Client: My target is a group-specific protein from the Bacillus cereus group. The site spans strands, loops and a helical stretch, and the binder is a nanobody.

The target sequence is: MTKRMQGTQVIVEGKPSHIRYLPQDDTYEFALEFYHSSWQTVYVNQIPVSIHAWVLLLPKQWEALMKQIEKSGDTLEHANELTIKGWRIKHISATKVIFVPSDIVYHAAQKI

The starting nanobody is: QVQLQESGGGLVQPGGSLRLSCAASGFTFSNNDMYWVRQAPEKGLEWVSTILPPDDDTYYKDSVKGRFTVSRDNAKNTLYLQMNSLKPEDAAQYYCATFLIRGTRSTKYRGQGTQVTVSS

Predicted structure:
Amino acid sequence: MTKRMQGTQVIVEGKPSHIRYLPQDDTYEFALEFYHSSWQTVYVNQIPVSIHAWVLLLPKQWEALMKQIEKSGDTLEHANELTIKGWRIKHISATKVIFVPSDIVYHAAQKI
Amino acid sequence: QVQLQESGGGLVQPGGSLRLSCAASGFTFSNNDMYWVRQAPEKGLEWVSTILPPDDDTYYKDSVKGRFTVSRDNAKNTLYLQMNSLKPEDAAQYYCATFLIRGTRSTKYRGQGTQVTVSS
């Protein structure tokens, strides 16, 4: 009848479109928003989808990401590409997925 | 430097209306999320409303939904909160706020606030 959703994986690749502060949320103070575009790709169970992704960050995940960006020499304003994976889906619809990541990898910008 | 200055508070009767304004400077107003928060006596800060660029999507605390309307005028660098059907529980100091990323730093800013009093 009703089944638990197991093995649902979300992967986001690309640059964040926005970095959002969430003053209404006691648990996830910040979020990364990704629009589907030629620069960002969202996958649900390894199938590319044309939806927005909101990645909800715990305070420790936010701090870790900030440290990765700082160590790379990039600025927070011009953060480069991320690969983000997670299985904790907070919301999914035809237009949006909201999830909590398990893994965040920052890829430093290549200088031109 | 970032400046946020709220105005438009006052005393109203239950069921009345007020329109709050927030004059902003020192950052690119049109590119940044704007918030209204409030603080009643002996209570912490409480989120009221958010407006997100570029589409001006709006979000509201459940208790004010349908009564309050947030909007912005990018030409005037001004954020607004239209408050209708005011209730005694809406009485608070109201602040506008923003979150800015500059270089390697991120900072939350809010103004000095404007007082809203609702009394019978």

How do they meet?

Consultant: Every structure and binding change here is a computational prediction, not an observation. Numbering runs sequentially along each chain, without an antibody scheme. The binder's Asp33 and Leu52 meet target Arg20, while its Tyr35, Trp47, Phe99 and Lys108 cover the patch around target Tyr21 and Pro23. In CDR3, the third binding loop, Ile101 and Gly103 reach target Leu76 and Glu77.

Client: Which way does affinity move with phenylalanine 99 to valine and isoleucine 101 to tyrosine?

Consultant: Upward, by prediction, making this the incumbent, the design later variants build on. Val99 keeps target Tyr21 but releases Phe30, which the binder's Tyr101 picks up while leaving Glu77. The larger ring may fill space the smaller valine frees. Binder Thr104 also gains target Met66, Ile69 and Glu70.

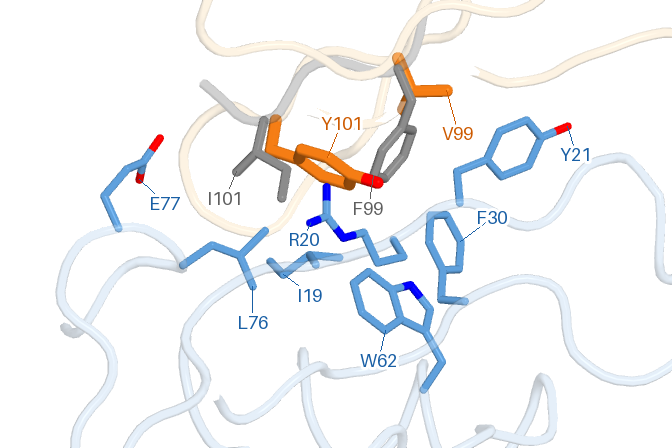
Phenylalanine 99 to valine and isoleucine 101 to tyrosine, old side chains gray and new orange, with target residues including Tyr21 and Phe30 in blue. Each close-up shows one of several predicted models, with close polar atoms joined by dashes; the text goes by what most predictions agree on, which may be fewer bonds.

Client: Would serine 30 to alanine with tyrosine 101 to isoleucine bind weaker than the incumbent, or stronger?

Consultant: Weaker, as modelled. Binder position 30 has no stable contact either way. Ile101 keeps target Ile19 and Phe30 but loses Leu76, which may outweigh a new hydrogen bond from the binder's Gly103 to target Glu77.

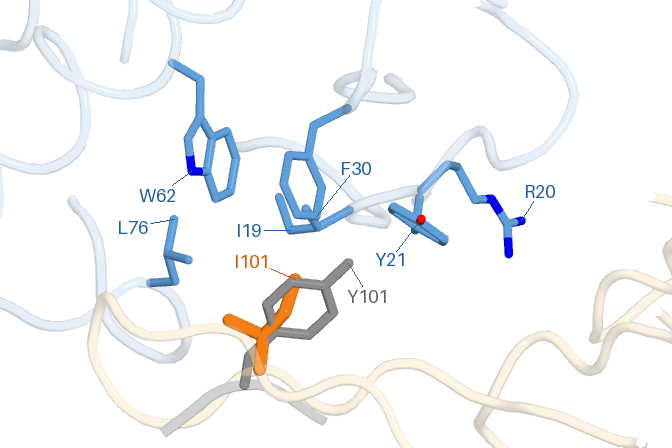
Tyrosine 101 to isoleucine beside target Ile19, Phe30 and Leu76.

Client: What affinity change is expected for threonine 50 to isoleucine with tyrosine 101 to phenylalanine?

Consultant: A predicted decrease, which the contacts don't explain. Ile50, in CDR2, settles against target Pro23, which threonine only grazes. Phe101 lacks the hydroxyl but keeps tyrosine's partners and adds target Trp62.

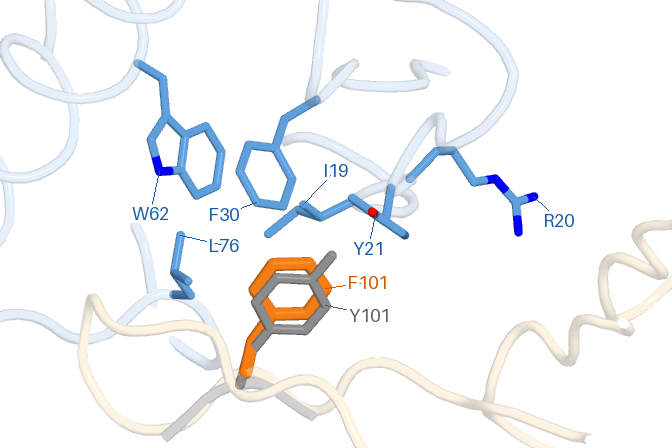
Tyrosine 101 to phenylalanine among target Ile19, Phe30, Trp62 and Leu76.

Client: What do tyrosine 35 to phenylalanine, valine 99 to leucine and glycine 103 to isoleucine do to binding?

Consultant: Predicted binding becomes far weaker, with no reliable placement of the binder. Phe35, in CDR1, lacks the hydroxyl for bonding to the backbone of target Tyr21, and isoleucine may distort the turn where Gly103 bonds to target Leu76. Neither effect is isolated.

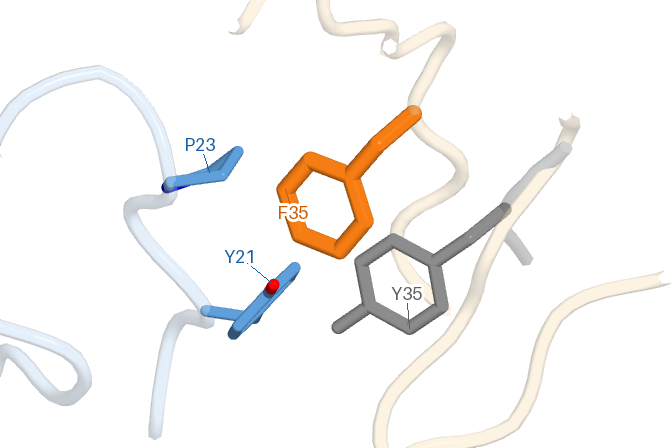
Tyrosine 35 to phenylalanine beside target Tyr21 and Pro23.

Client: Where does affinity go with tyrosine 35 to methionine and valine 99 to asparagine?

Consultant: Sharply downward in the prediction, and the pose is uncertain. Both original residues rest against target Tyr21. Removing a hydrogen-bonding ring and adding a polar amide probably suits that aromatic patch poorly.

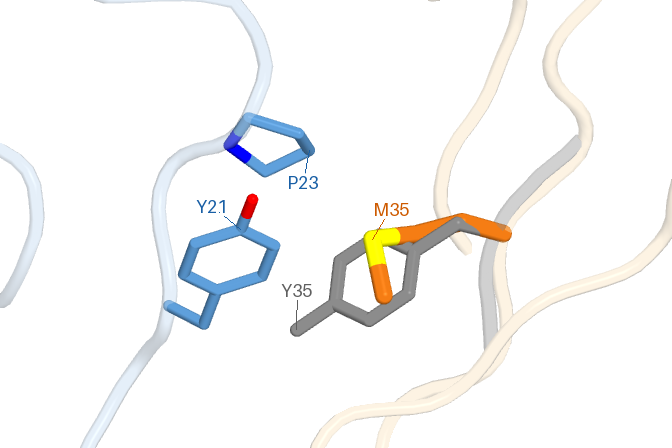
Tyrosine 35 to methionine, overlaid on the earlier pose beside target Tyr21 and Pro23.

Client: Is threonine 104 to alanine with lysine 108 to tyrosine weaker or stronger?

Consultant: Much weaker, as computed, with no dependable docking. Alanine offers less surface to target Met66, Ile69 and Glu70, and tyrosine cannot reproduce lysine's salt bridge with target Glu29. Either could contribute.

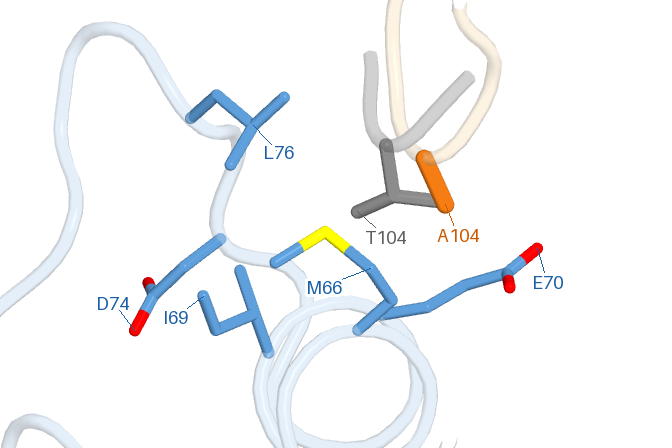
Threonine 104 to alanine, overlaid on the earlier pose near target Met66, Ile69 and Glu70.

Client: What change should I expect from asparagine 32 to serine with tyrosine 101 to isoleucine?

Consultant: A decrease in predicted affinity. Binder position 32 makes no lasting contact, while Ile101 again loses target Leu76 and Gly103 gains its bond to target Glu77. The repetition suggests tyrosine's longer reach matters.

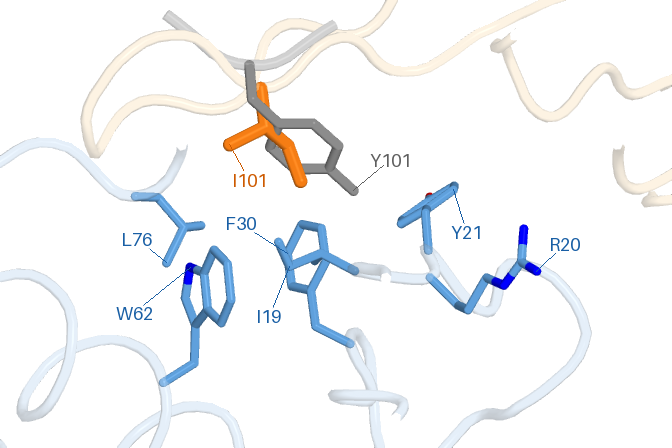
Tyrosine 101 to isoleucine among target Ile19, Phe30 and Leu76.

Client: What consequence do threonine 50 to aspartate and threonine 104 to proline have?

Consultant: Modelled binding becomes far weaker, without a trustworthy pose. Aspartate may bury a charge near target Pro23, and proline may restrict the loop where it meets the target helix at Met66 and Glu70.

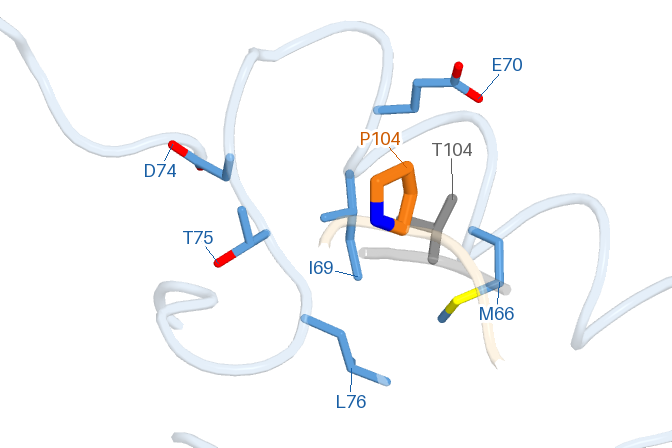
Threonine 104 to proline near target Met66, Ile69 and Glu70.

Client: Which direction does affinity take with asparagine 31 to lysine, asparagine 32 to serine and threonine 104 to valine?

Consultant: Upward, as predicted, and all three carry forward. Neither CDR1 position holds a steady contact, and Val104 touches the same target Met66, Ile69 and Glu70. Trading a hydroxyl for a methyl may suit that partly greasy surface, but the contacts don't settle the cause.

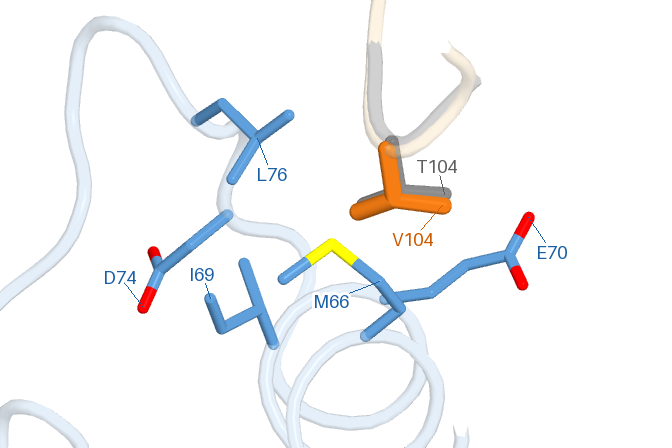
Threonine 104 to valine beside target Met66, Ile69 and Glu70.

Client: Would aspartate 33 to arginine, leucine 52 to aspartate and valine 104 to tryptophan bind weaker or stronger?

Consultant: Far weaker, by prediction, with no settled arrangement. Arginine replaces the salt bridge to target Arg20 with a like charge, aspartate removes the hydrophobic side chain against target Trp54, and tryptophan may crowd the helix.

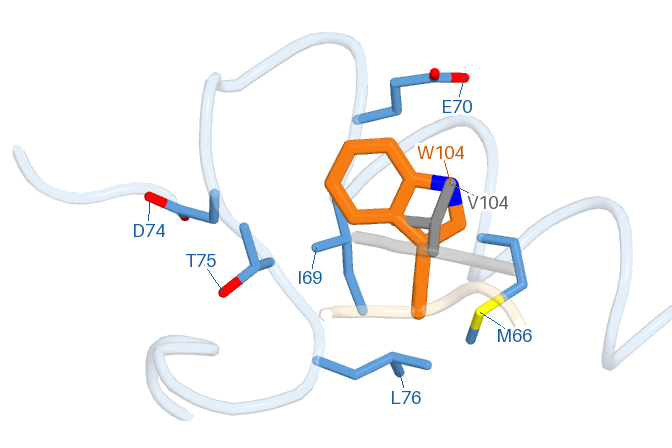
Valine 104 to tryptophan, overlaid on the earlier pose near target Met66, Ile69 and Glu70.

Client: What is expected for aspartate 33 to asparagine, tyrosine 59 to valine and glycine 103 to alanine?

Consultant: A large decrease in computed affinity, leaving the pose unresolved. Neutral asparagine cannot form the salt bridge with target Arg20, and alanine may strain the backbone pairing with target Leu76. Binder Tyr59 only brushes target Lys96, so seems a less likely cause.

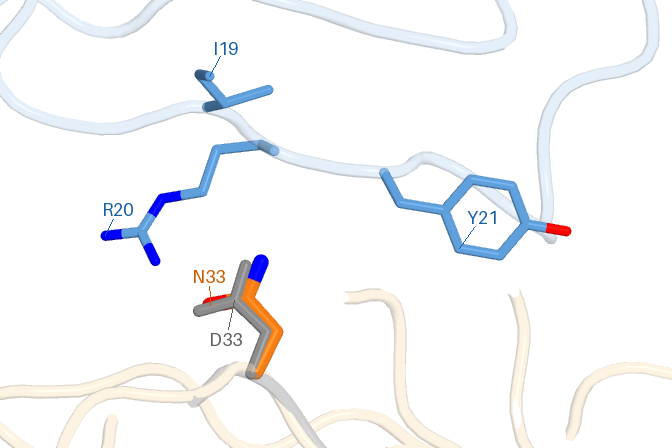
Aspartate 33 to asparagine, overlaid on the earlier pose beside target Arg20.

Client: How do aspartate 33 to tryptophan, valine 104 to tryptophan and serine 106 to tyrosine affect binding?

Consultant: It is predicted to weaken greatly, and no convincing complex emerges. Target Arg20 loses its charged partner, and large rings may not fit where Val104 meets the helix and Ser106 meets target Phe30.

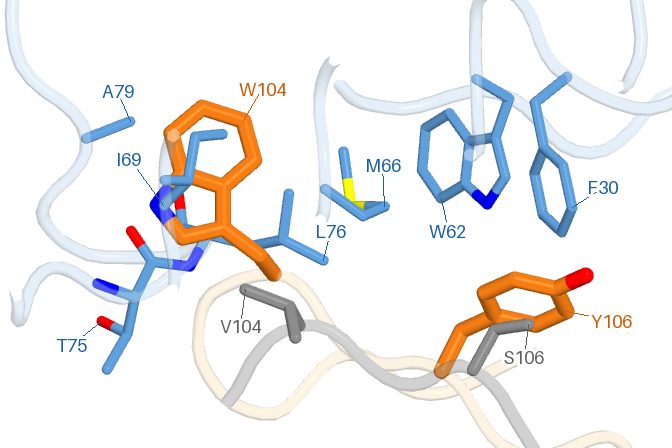
Valine 104 to tryptophan and serine 106 to tyrosine, overlaid on the earlier pose near target Phe30, Trp62 and Met66.

Client: Which way does affinity move with leucine 52 to lysine and valine 99 to methionine?

Consultant: Steeply downward, as modelled, with placement uncertain. Leucine lies against target Arg20 and Trp54, where lysine probably brings charge repulsion. Methionine may also fit less neatly than valine against target Tyr21.

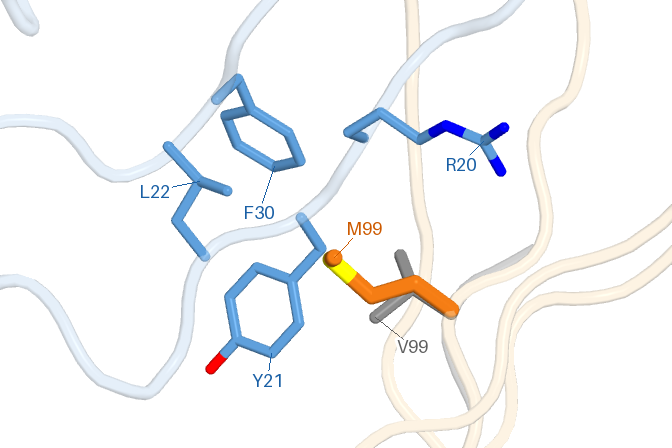
Valine 99 to methionine, overlaid on the earlier pose beside target Tyr21 and Phe30.

Client: Is aspartate 33 to glutamate with tyrosine 101 to tryptophan weaker or stronger?

Consultant: Much weaker in the prediction, with no reliable pose. Both substitutions keep the general chemistry but add size, suggesting that the salt bridge to target Arg20, the pocket by target Phe30, or both need an exact fit.

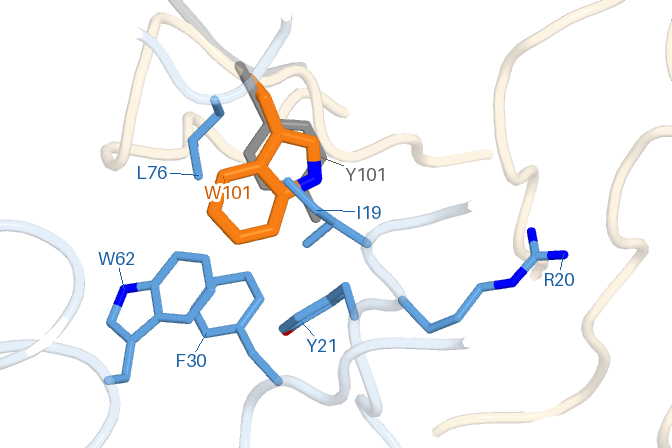
Tyrosine 101 to tryptophan, overlaid on the earlier pose among target Ile19, Phe30 and Leu76.

Client: What is the expected change for proline 53 to threonine with serine 106 to proline?

Consultant: An increase in predicted affinity, giving a new incumbent. Binder position 53 keeps its backbone hydrogen bond to target Arg20. Pro106 extends serine's contact with target Phe30 to Trp62 and Leu76, plausibly a good setting for a nonpolar ring. Binder Arg105 gains a salt bridge with target Glu63 and contact with Met66, and Tyr101 gains a backbone bond with target Glu77, although Val104 leaves target Met66 and Ile69. Neither substitution can take sole credit.

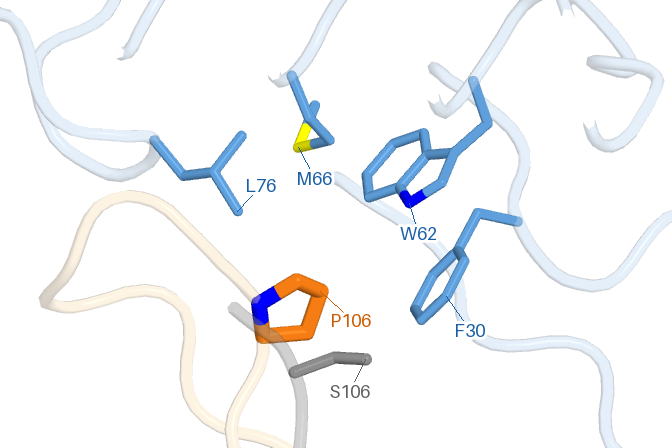
Serine 106 to proline beside target Phe30, Trp62 and Leu76.

Client: What follows from threonine 53 to glycine, tyrosine 101 to isoleucine and valine 104 to isoleucine?

Consultant: Computed binding becomes weaker. Gly53 loses the hydrogen bond to target Arg20, and Ile101 loses target Phe30 and the backbone bond to Glu77. Ile104 adds target Thr75, and binder Gly103 and Lys108 gain hydrogen bonds, apparently without compensating.

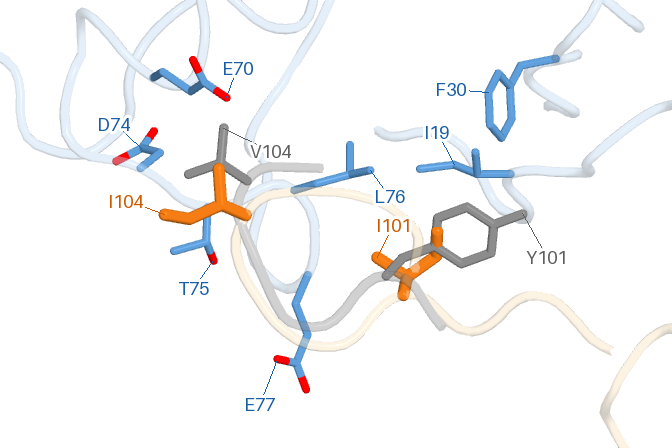
Tyrosine 101 to isoleucine and valine 104 to isoleucine near target Ile19, Glu70, Thr75 and Glu77.

Client: Where does affinity go with valine 99 to proline and valine 104 to isoleucine?

Consultant: Far downward, by prediction. The two positions lose their hold on target Tyr21 and Glu70, while binder Tyr35 leaves target Pro23 and Arg105 leaves target Met66. Proline at the base of CDR3 may redirect the loop, though its effect isn't isolated.

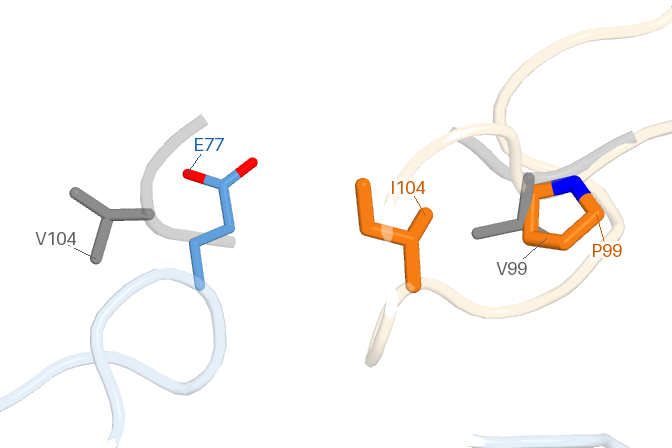
Valine 99 to proline and valine 104 to isoleucine with target Glu77, the old binder overlaid on the new pose.

Client: Would tyrosine 101 to isoleucine with valine 104 to threonine bind weaker or stronger?

Consultant: Far weaker, as modelled. Thr104 regains target Met66 and Ile69 and hydrogen-bonds to Glu70. However, Ile101 loses target Phe30 and Glu77, Arg105 loses target Glu63 and Met66, and Pro106 loses target Trp62. A local gain seems to come at the wider loop's expense.

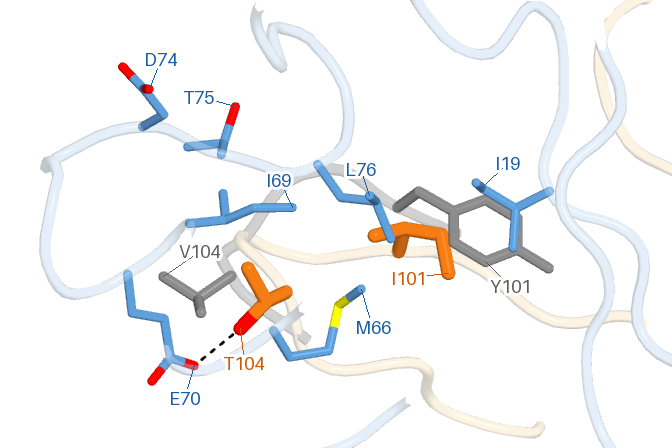
Tyrosine 101 to isoleucine and valine 104 to threonine near target Ile19, Met66, Glu70 and Leu76.

Client: What affinity change is expected for tyrosine 35 to valine with lysine 108 to tyrosine?

Consultant: None to speak of in the prediction, so the incumbent stays. Val35 keeps target Pro23 but loses Tyr21. Tyr108 keeps target Tyr21, adds Phe30 and swaps the Glu29 salt bridge for a hydrogen bond. Elsewhere, Tyr101 adds packing against target Glu77 and Pro106 leaves target Leu76. Gains and losses may cancel.

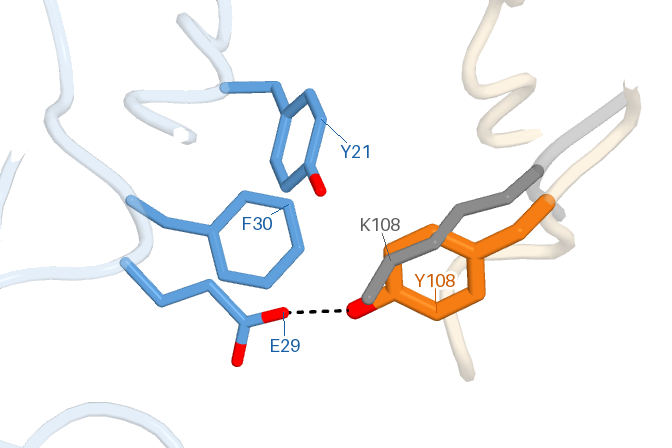
Lysine 108 to tyrosine beside target Tyr21, Glu29 and Phe30.

Client: Which design is best overall?

Consultant: The one carrying Lys31, Ser32, Thr53, Val99, Tyr101, Val104 and Pro106. It is predicted to bind far better than the start, with a confidently modelled interface.

Its sequence is: QVQLQESGGGLVQPGGSLRLSCAASGFTFSKSDMYWVRQAPEKGLEWVSTILTPDDDTYYKDSVKGRFTVSRDNAKNTLYLQMNSLKPEDAAQYYCATVLYRGVRPTKYRGQGTQVTVSS

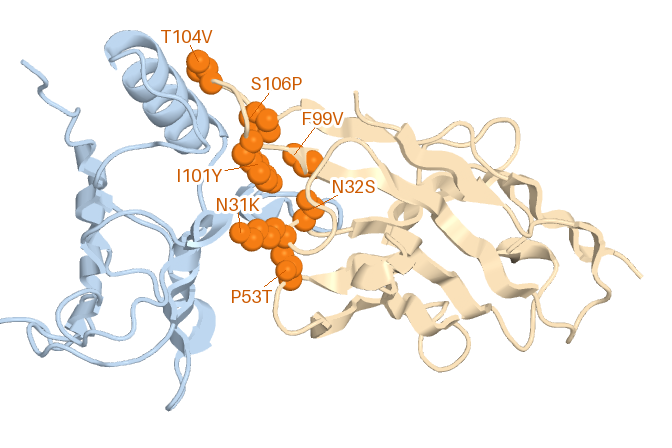
The final complex, target pale blue and binder pale orange, with side chains that differ from the start as orange spheres.

Client: So what does this target want from a binder?

Consultant: The predictions favor a CDR3 fitted to the hydrophobic patch of target Ile19, Phe30, Trp62 and Leu76: compact valine at 99, tyrosine at 101, glycine at 103 for backbone pairing, and proline at 106. Against the helix, they favor a small nonpolar residue at 104 and Arg105 opposite target Glu63.

Around target Arg20, they favor a short acid at 33, hydrophobic leucine at 52 and a backbone hydrogen bond from 53. Binder Tyr35, Trp47 and Lys108 cover target Tyr21, Pro23 and Glu29, although valine at 35 paired with tyrosine at 108 does about as well.

They disfavor replacing Asp33, Tyr101 or Gly103, putting charge at 52, tryptophan at 104, or proline at 99 or 104. Those substitutions all come in combinations, so each individual warning remains an inference.